The target is a dinitrogenase iron-molybdenum cofactor biosynthesis domain-containing protein from Thermodesulfobacteriota.

Target sequence: MKIAVSSEGPGLDSMVDPRFGRAAGFVLVDTDSMAAEYLDNGASQILAQGAGIETAERLAVAGIRAVLSGYVGPKAFAALQAADIAVYQDLDGRSVREAVRCYLEGGVTAADAPNKQA

Starting minibinder sequence: SEEEEKLELELDMLLEDAEDIDEEEVFASLKYNVRRLGLERVLRRMEEMGRIMGAKSPKYARLVERLIARLRAWAAAQ

Modelled complex:
């Protein structure tokens, strides 16, 4: 299964980016092999509106089944749900590796709705 | 550095448009900027922009004051 983590940089030791739609990029992890690759998101950062929807569409095309991020806004959340992509929020403040570990160990719960940040 | 200058420009642009952006999206971007530039630098820019733009918009002033309080509380909890 392939998951995406919003990331400040290209590696598993990068910090989770608290932003989803305007994140610097995404570390894409295959949970079976633990292989990781990086999807740059710089083009979405410059969009005046709709960055979250565009990012959600790009992740759906990449075959992503779950997103680990900080804040996912209502429109992006709806787009991810429409693509059958599970959303895990409030994971910023830790490395990509730590977020993936929490996900794999069942330490996080998929969100039913966008939330207000802590 | 050149990266820090880019980040500061982006922060200023974010703050100029903050009334027109989802407040939670603004807050997520501020957390990112704190990680990259440090809390004090981000707060200085927020306070300055709040003073300048808040003079013409009480709504903007209230938004910035709320965001500063949230950001300080968040940083203290880290």
């Amino acid at each position: 299964m392939k998951i995406a983590v919003s990331s400040e940089g290209p590696g598993l030791d990068s910090m989770v980016d608290p932003r989803f739609g305007r994140a610097a990029g995404f570390v894409l992890v295959d949970t079976d092999s633990m292989a990781a690759e990086y999807l740059d998101n710089g083009a979405s950062q410059i969009l005046a509106q709709g960055a979250g929807i565009e990012t959600a569409e790009r992740l759906a095309v990449a075959g992503i089944r779950a997103v680990l991020s900080g804040y996912v806004g209502p429109k992006a959340f709806a787009a991810l749900q429409a693509a059958d992509i599970a959303v895990y929020q409030d994971l910023d403040g830790r490395s990509v590796r730590e977020a993936v570990r929490c996900y794999l160990e069942g330490g996080v719960t998929a969100a039913d709705a966008p939330n207000k940040q802590a | 550095s050149e990266e820090e200058e880019k980040l500061e420009l982006e922060l200023d642009m974010l703050l100029e448009d903050a009334e027109d952006i989802d407040e939670e999206e603004v807050f997520a971007s501020l957390k990112y900027n704190v990680r990259r530039l440090g809390l004090e630098r981000v707060l200085r820019r927020m306070e300055e922009m709040g003073r300048i733009m808040g003079a013409k918009s009480p709504k903007y002033a209230r938004l910035v004051e709320r965001l500063i309080a949230r950001l300080r509380a968040w940083a203290a909890a880290q």

Every structure and every statement about binding here comes from computation, not from measurement.

The first trial makes the substitution D17F in the starting design, and computed binding goes up. Asp17, in a binder loop, has no stable contact with the target, whereas Phe17 rests against the target's Leu47. An aromatic ring plausibly suits this nonpolar neighbor better than a carboxylate does. The variant becomes the incumbent, the best design so far and the basis for further substitutions.

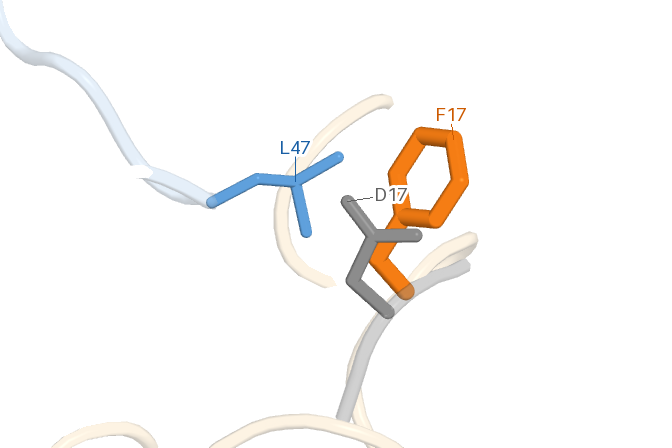
D17F beside the target's Leu47, with the old side chain in gray, the new one in orange and the target residue in blue. Here and below, any dashes link polar atoms that lie close in one sampled model; a bond that most other predictions lack is treated as absent in the text.

Trial 2 introduces M13E/S29D, which is strongly disfavored by the calculation. In the incumbent, Met13 of helix 1 grazes the target's Ile46, and Ser29 of helix 2 grazes the target's Arg19. The variant cannot be placed reliably on the target, so its contacts are unknown. Either new carboxylate may be costly to remove from water, but their effects cannot be separated, and neither is kept.

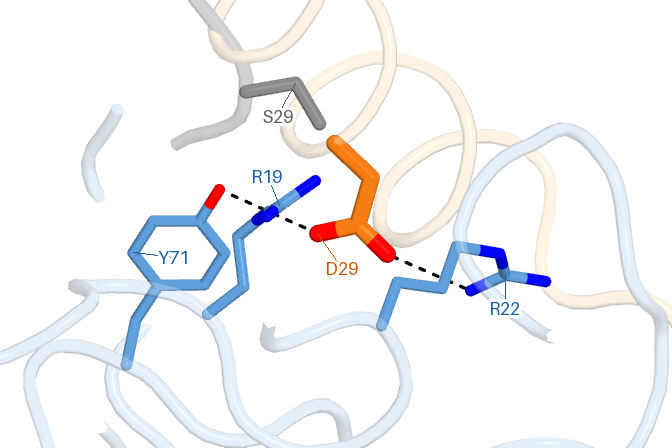
S29D with the target's Arg19, Arg22 and Tyr71.

With D12S/F17Y in trial 3, predicted affinity is much higher. Binder position 12, in helix 1, has no persistent target contact as either Asp or Ser. At position 17, the ring trades its contact with the target's Leu47 for a light touch on Ala48. The clearer gains lie elsewhere in helix 1: the binder's Leu9 meets the target's Ile46, and its Glu10 forms a salt bridge to the target's Arg19 while lying against Arg22. The pair may act by seating this helix better, although neither substitution can be credited alone. Both are carried forward.

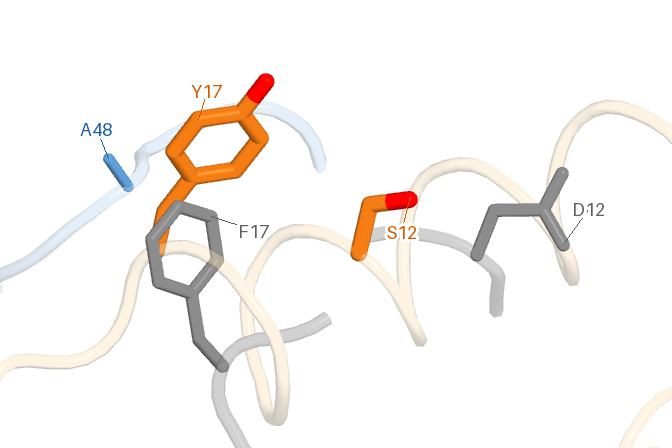
F17Y and D12S with the target's Ala48, the old binder superimposed on the new pose.

Trial 4 tests N33F, which is predicted to improve binding. Asn33, in binder helix 2, makes no lasting target contact, and Phe33 just reaches the target's Arg19. The binder's Tyr17 also gains a backbone hydrogen bond to the target's Gln49. A ring can lie favorably against arginine, but this contact is so light that the benefit may be partly indirect. Phe33 joins Ser12 and Tyr17 in the incumbent.

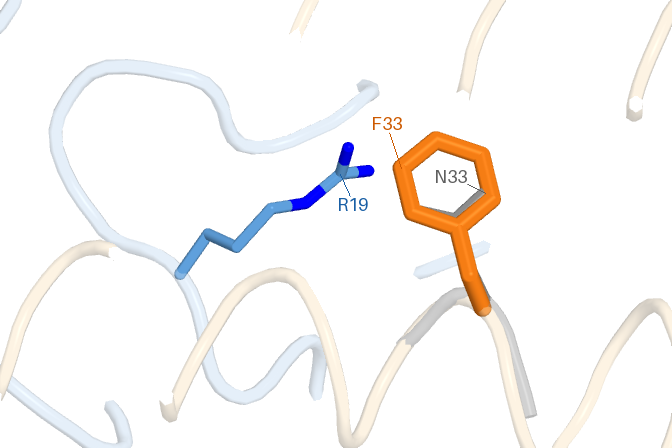
N33F and the target's Arg19.

In trial 5, S29N gives a much poorer predicted binder. Asn29 presses against the target's Arg19, which Ser29 only brushes. Meanwhile, the binder's Glu10 loses contact with the target's Arg22, and its Tyr17 loses the hydrogen bond to the target's Gln49. There may be room for only a small residue here, a reading consistent with the earlier variant containing Asp29. Serine is retained.

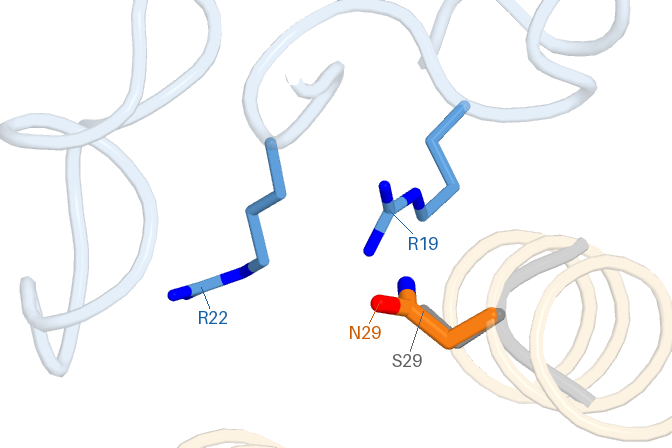
S29N with the target's Arg19 and Arg22.

Trial 6 makes D22E, and computed binding goes down sharply. Asp22, in the binder loop, both hydrogen-bonds to the target's Tyr71 and nestles against it, while Glu22 keeps only the hydrogen bond. The binder's Tyr17 gains contact with the target's Leu47, but its Glu10 separates from the target's Arg19 and Arg22, and its Met13 from the target's Ala48. Since the charge is unchanged, the extra methylene probably upsets a close fit. The incumbent stands.

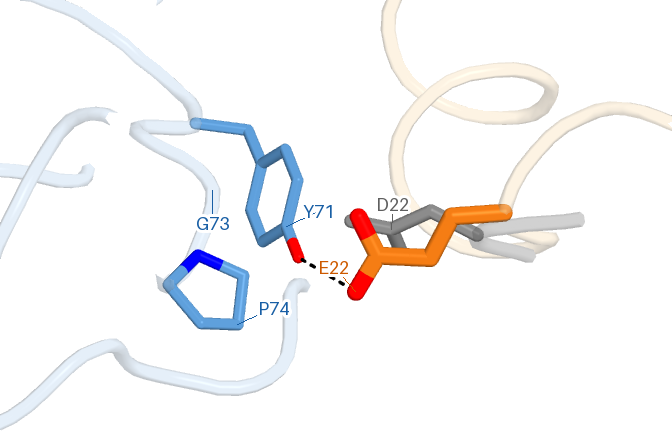
D22E with the target's Tyr71, Gly73 and Pro74.

Y17A, in trial 7, is predicted to impair binding severely. Ala17 has no regular target contact, and the backbone hydrogen bond to the target's Gln49 disappears. The binder shifts, bringing its Ala28 against the target's Tyr71, while its Glu10 leaves both target arginines and its Met13 leaves the target's Ala48. Alanine has the same backbone groups as tyrosine, so the ring may serve to hold the loop in position. Tyr17 stays.

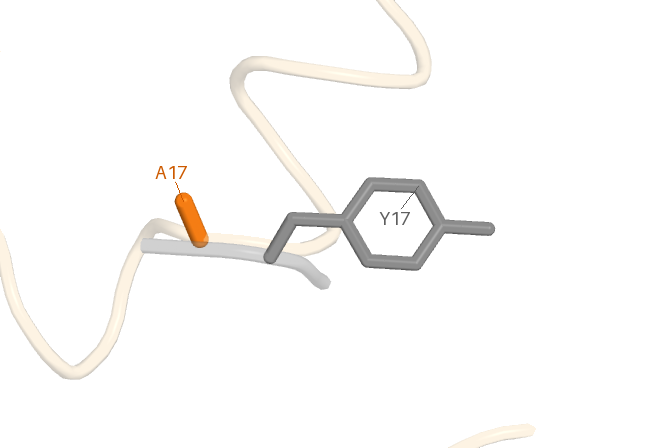
Y17A, with the old binder overlaid on the new pose.

Trial 8 combines E24L/A28Y in binder helix 2, and predicted affinity is much lower. Leu24 still lies against the target's Tyr71 and Lys116 but lacks the hydrogen bonds that Glu24 makes with Gln117. Ala28 contacts the target's Pro18 and Arg19, whereas Tyr28 contacts Pro18, Gly70 and Tyr71 and hydrogen-bonds to Asp90. The binder's Ser29 closes on the target's Arg19, and its Arg36 forms a salt bridge with the target's Glu8. These gains apparently do not offset the losses, which extend to binder Glu10 with both arginines and binder Met13 with the target's Leu47. The trial does not apportion the effect, and both substitutions are dropped.

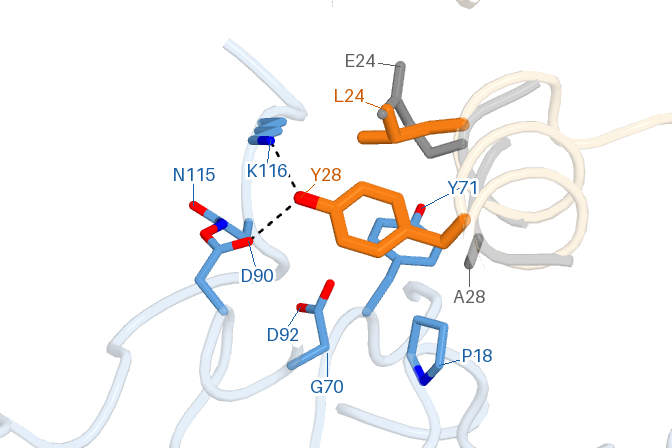
A28Y and E24L among target residues including Pro18, Gly70, Tyr71, Asp90 and Lys116.

R36Y, the substitution in trial 9, is disfavored by the calculation. Arg36, in binder helix 2, only skims the target's Glu8, while Tyr36 sits against it and forms a hydrogen bond. The closer contact does not explain the outcome. One possibility is that a positive charge near this acidic residue is worth more than a neutral hydrogen bond. The incumbent keeps Arg36.

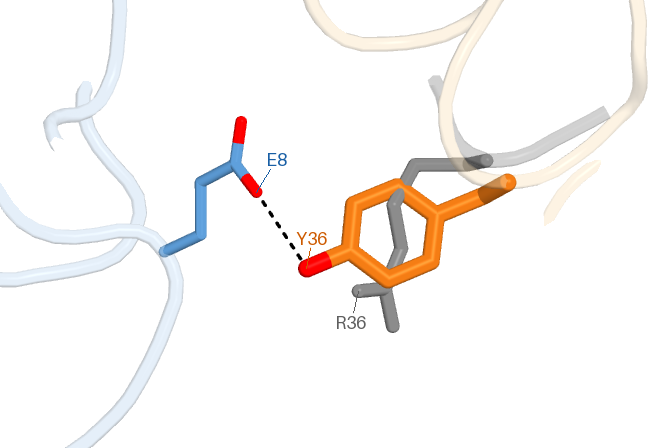
R36Y next to the target's Glu8.

In trial 10, F33M makes computed binding go down steeply. Met33 does not maintain the light contact of Phe33 with the target's Arg19. The binder's Glu10 also disengages from the target's Arg19 and Arg22, and its Met13 from the target's Leu47. Phenylalanine outperforms both asparagine and methionine here, which suggests that a rigid, flat ring matters more than hydrophobicity alone, perhaps by steadying Arg19. Phe33 remains.

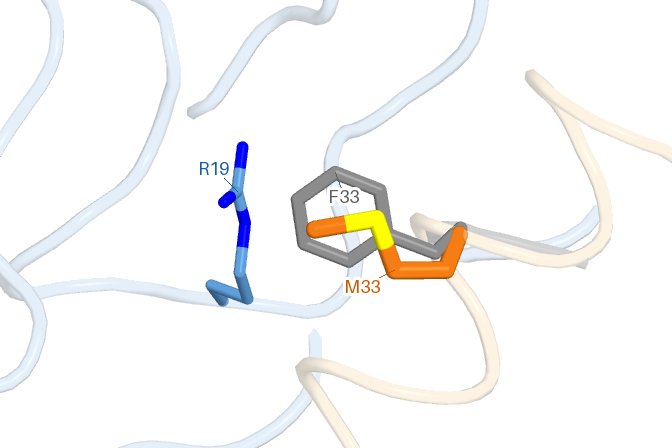
F33M and the target's Arg19.

Trial 11 pairs A18M/Y32R and yields a far poorer predicted binder. In the incumbent, loop residue Ala18 lightly touches the target's Ala48 and Gln49, and Tyr32 of helix 2 spreads across the target's Glu8, Asp17, Pro18 and Arg19. The variant has no dependable modelled pose. Arg32 would remove a broad ring and put positive charge near Arg19, while Met18 might crowd the loop. Either could be responsible, and the incumbent is unchanged.

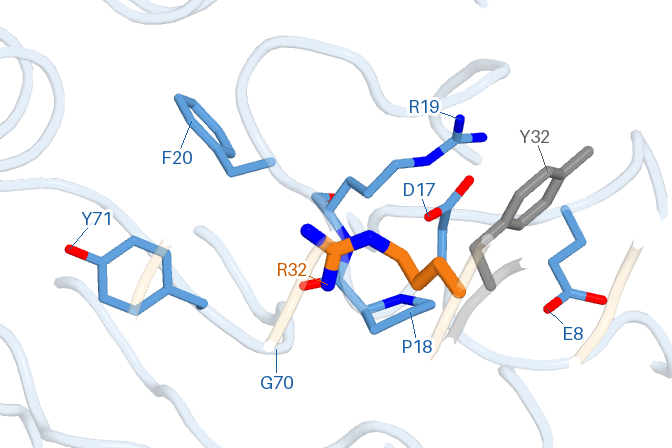
Y32R, with the variant laid onto the earlier design's pose, near target residues including Glu8, Asp17, Pro18 and Arg19.

For E25Y in trial 12, predicted affinity is far lower. Glu25, in binder helix 2, forms a salt bridge with the target's Arg22 and contacts Tyr71. Tyr25 touches both residues but cannot supply the charge. The binder's Glu10 again loses both arginines, and its Met13 loses the target's Leu47. This basic patch appears to need a compact acidic partner, and Glu25 is kept.

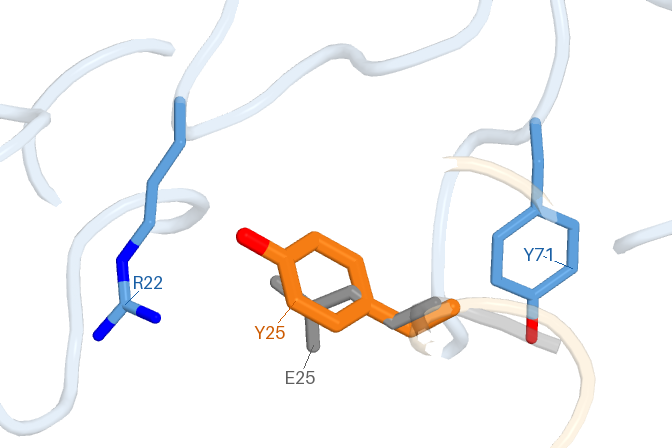
E25Y with the target's Arg22 and Tyr71.

Trial 13 places L67N in binder helix 4 and is predicted to impair binding greatly. Neither side chain has a sustained target contact, yet the pose moves. The binder's Leu14, Tyr17 and Ala28 gain contacts with the target's Ile46, Leu47 and Tyr71, respectively, while its Glu10 loses the arginines and its Met13 loses the target's Ala48. The effect is presumably indirect, with a polar amide disturbing the packing between the binder's own helices. Leu67 is retained.

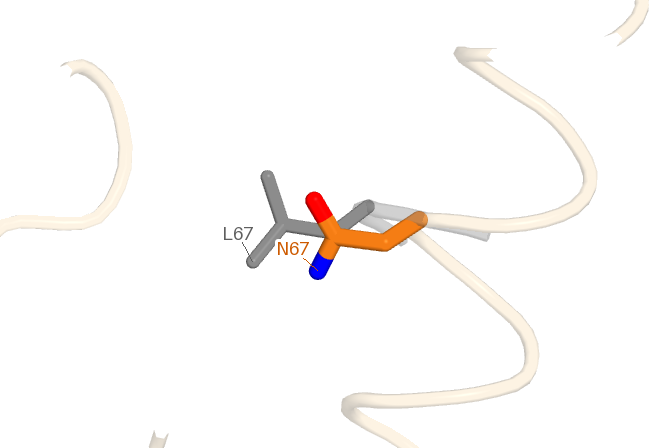
The L67N site in the binder.

E24V, tested in trial 14, is heavily disfavored by the calculation. Like Leu24 before it, Val24 preserves contact with the target's Tyr71 and Lys116 but gives up the hydrogen bonds to Gln117. The binder's Tyr17 settles against the target's Ala48 and Gln49, and its Ser29 against the target's Arg19, but Glu10 and Met13 lose their hold on the target's arginines and Leu47, respectively. This single substitution suggests that nonpolar contact cannot replace the hydrogen bonding of Glu24, which stays.

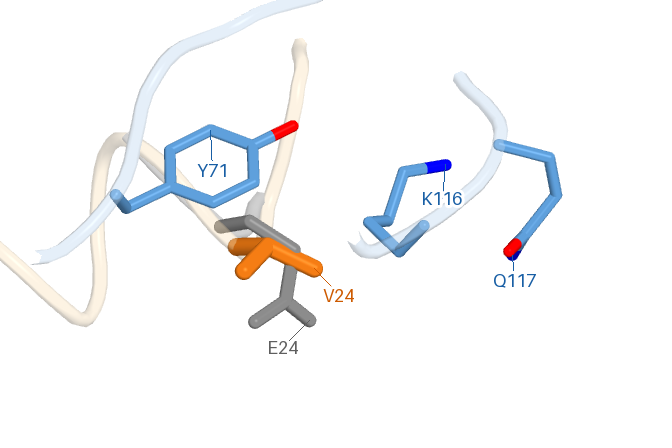
E24V with the target's Tyr71, Lys116 and Gln117.

Trial 15 introduces L9N/A18V, and computed binding goes down by a wide margin. The incumbent's Leu9 has a glancing contact with the target's Ile46, as its Ala18 does with the target's Ala48 and Gln49. Neither Asn9 nor Val18 engages the target consistently. The binder repositions, parting its Glu10 from the arginines and its Met13 from the target's Ala48. Lost nonpolar surface in helix 1 or a branched side chain in the loop could each contribute. Neither substitution is adopted.

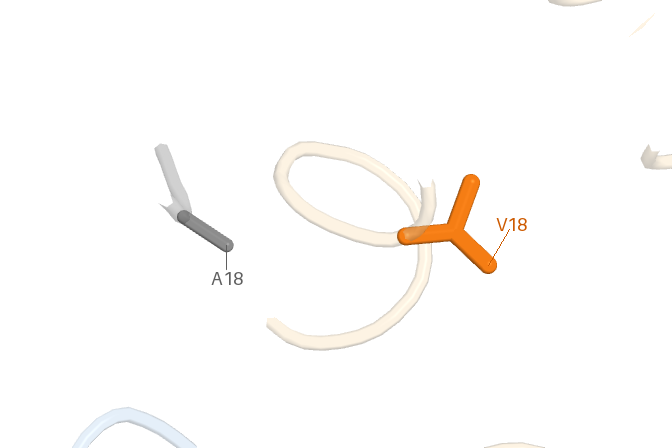
A18V, with the old binder superimposed on the new pose.

In trial 16, E10Q/F27T produces a much poorer predicted binder. The incumbent's Glu10 pairs with the target's Arg19 and lies along Arg22, and its Phe27, in helix 2, rests on the target's Gln117. No trustworthy pose emerges for the variant. Glutamine removes the charge needed for the salt bridge and threonine removes an aromatic surface, but their individual costs are unresolved. The incumbent stands.

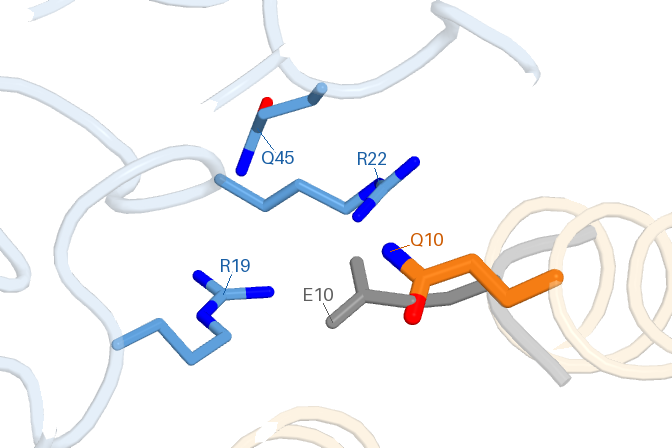
E10Q with the target's Arg19, Arg22 and Gln45.

The best design overall is the one from trial 4, which carries D12S/D17Y/N33F relative to the start. Its predicted affinity is much higher than that of the starting design, and its interface is modelled with confidence.

Final sequence: SEEEEKLELELSMLLEYAEDIDEEEVFASLKYFVRRLGLERVLRRMEEMGRIMGAKSPKYARLVERLIARLRAWAAAQ

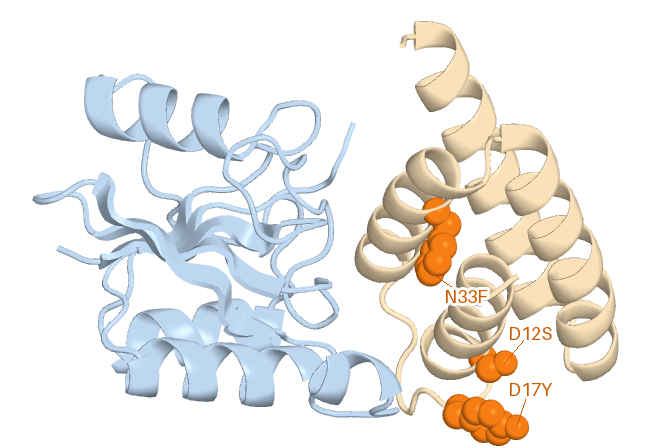
The whole final complex, with the target in pale blue, the binder in pale orange and the side chains that differ from the start as orange spheres.

The predictions favor a binder that meets the target's Arg19 and Arg22 with acidic side chains, here Glu10 and Glu25. Loss of the Glu10 contacts recurs in most of the strongly disfavored variants. Helix 2 carries much of the remaining interface. Its Glu24 hydrogen-bonds to the target's Gln117, and its Lys31 and Arg35 pair with the target's Asp92 and Glu8, although these two basic residues are not varied. Its aromatic Phe27 and Tyr32 cover the target's Gln117 and the surface around Pro18, and a ring is preferred at binder position 33. In helix 1, nonpolar Met13 lies across the target's Ile46, Leu47 and Ala48. In the binder loop, the calculation favors an aromatic residue at position 17 and the short Asp22 against the target's Tyr71.

The predictions argue against enlarging the binder's Ser29 or Asp22, replacing its interface glutamates with nonpolar or aromatic residues, exchanging Arg36 for tyrosine, or making Leu67 polar. They also give little reason to pursue a new local contact if it pulls helix 1 away from the target's arginines.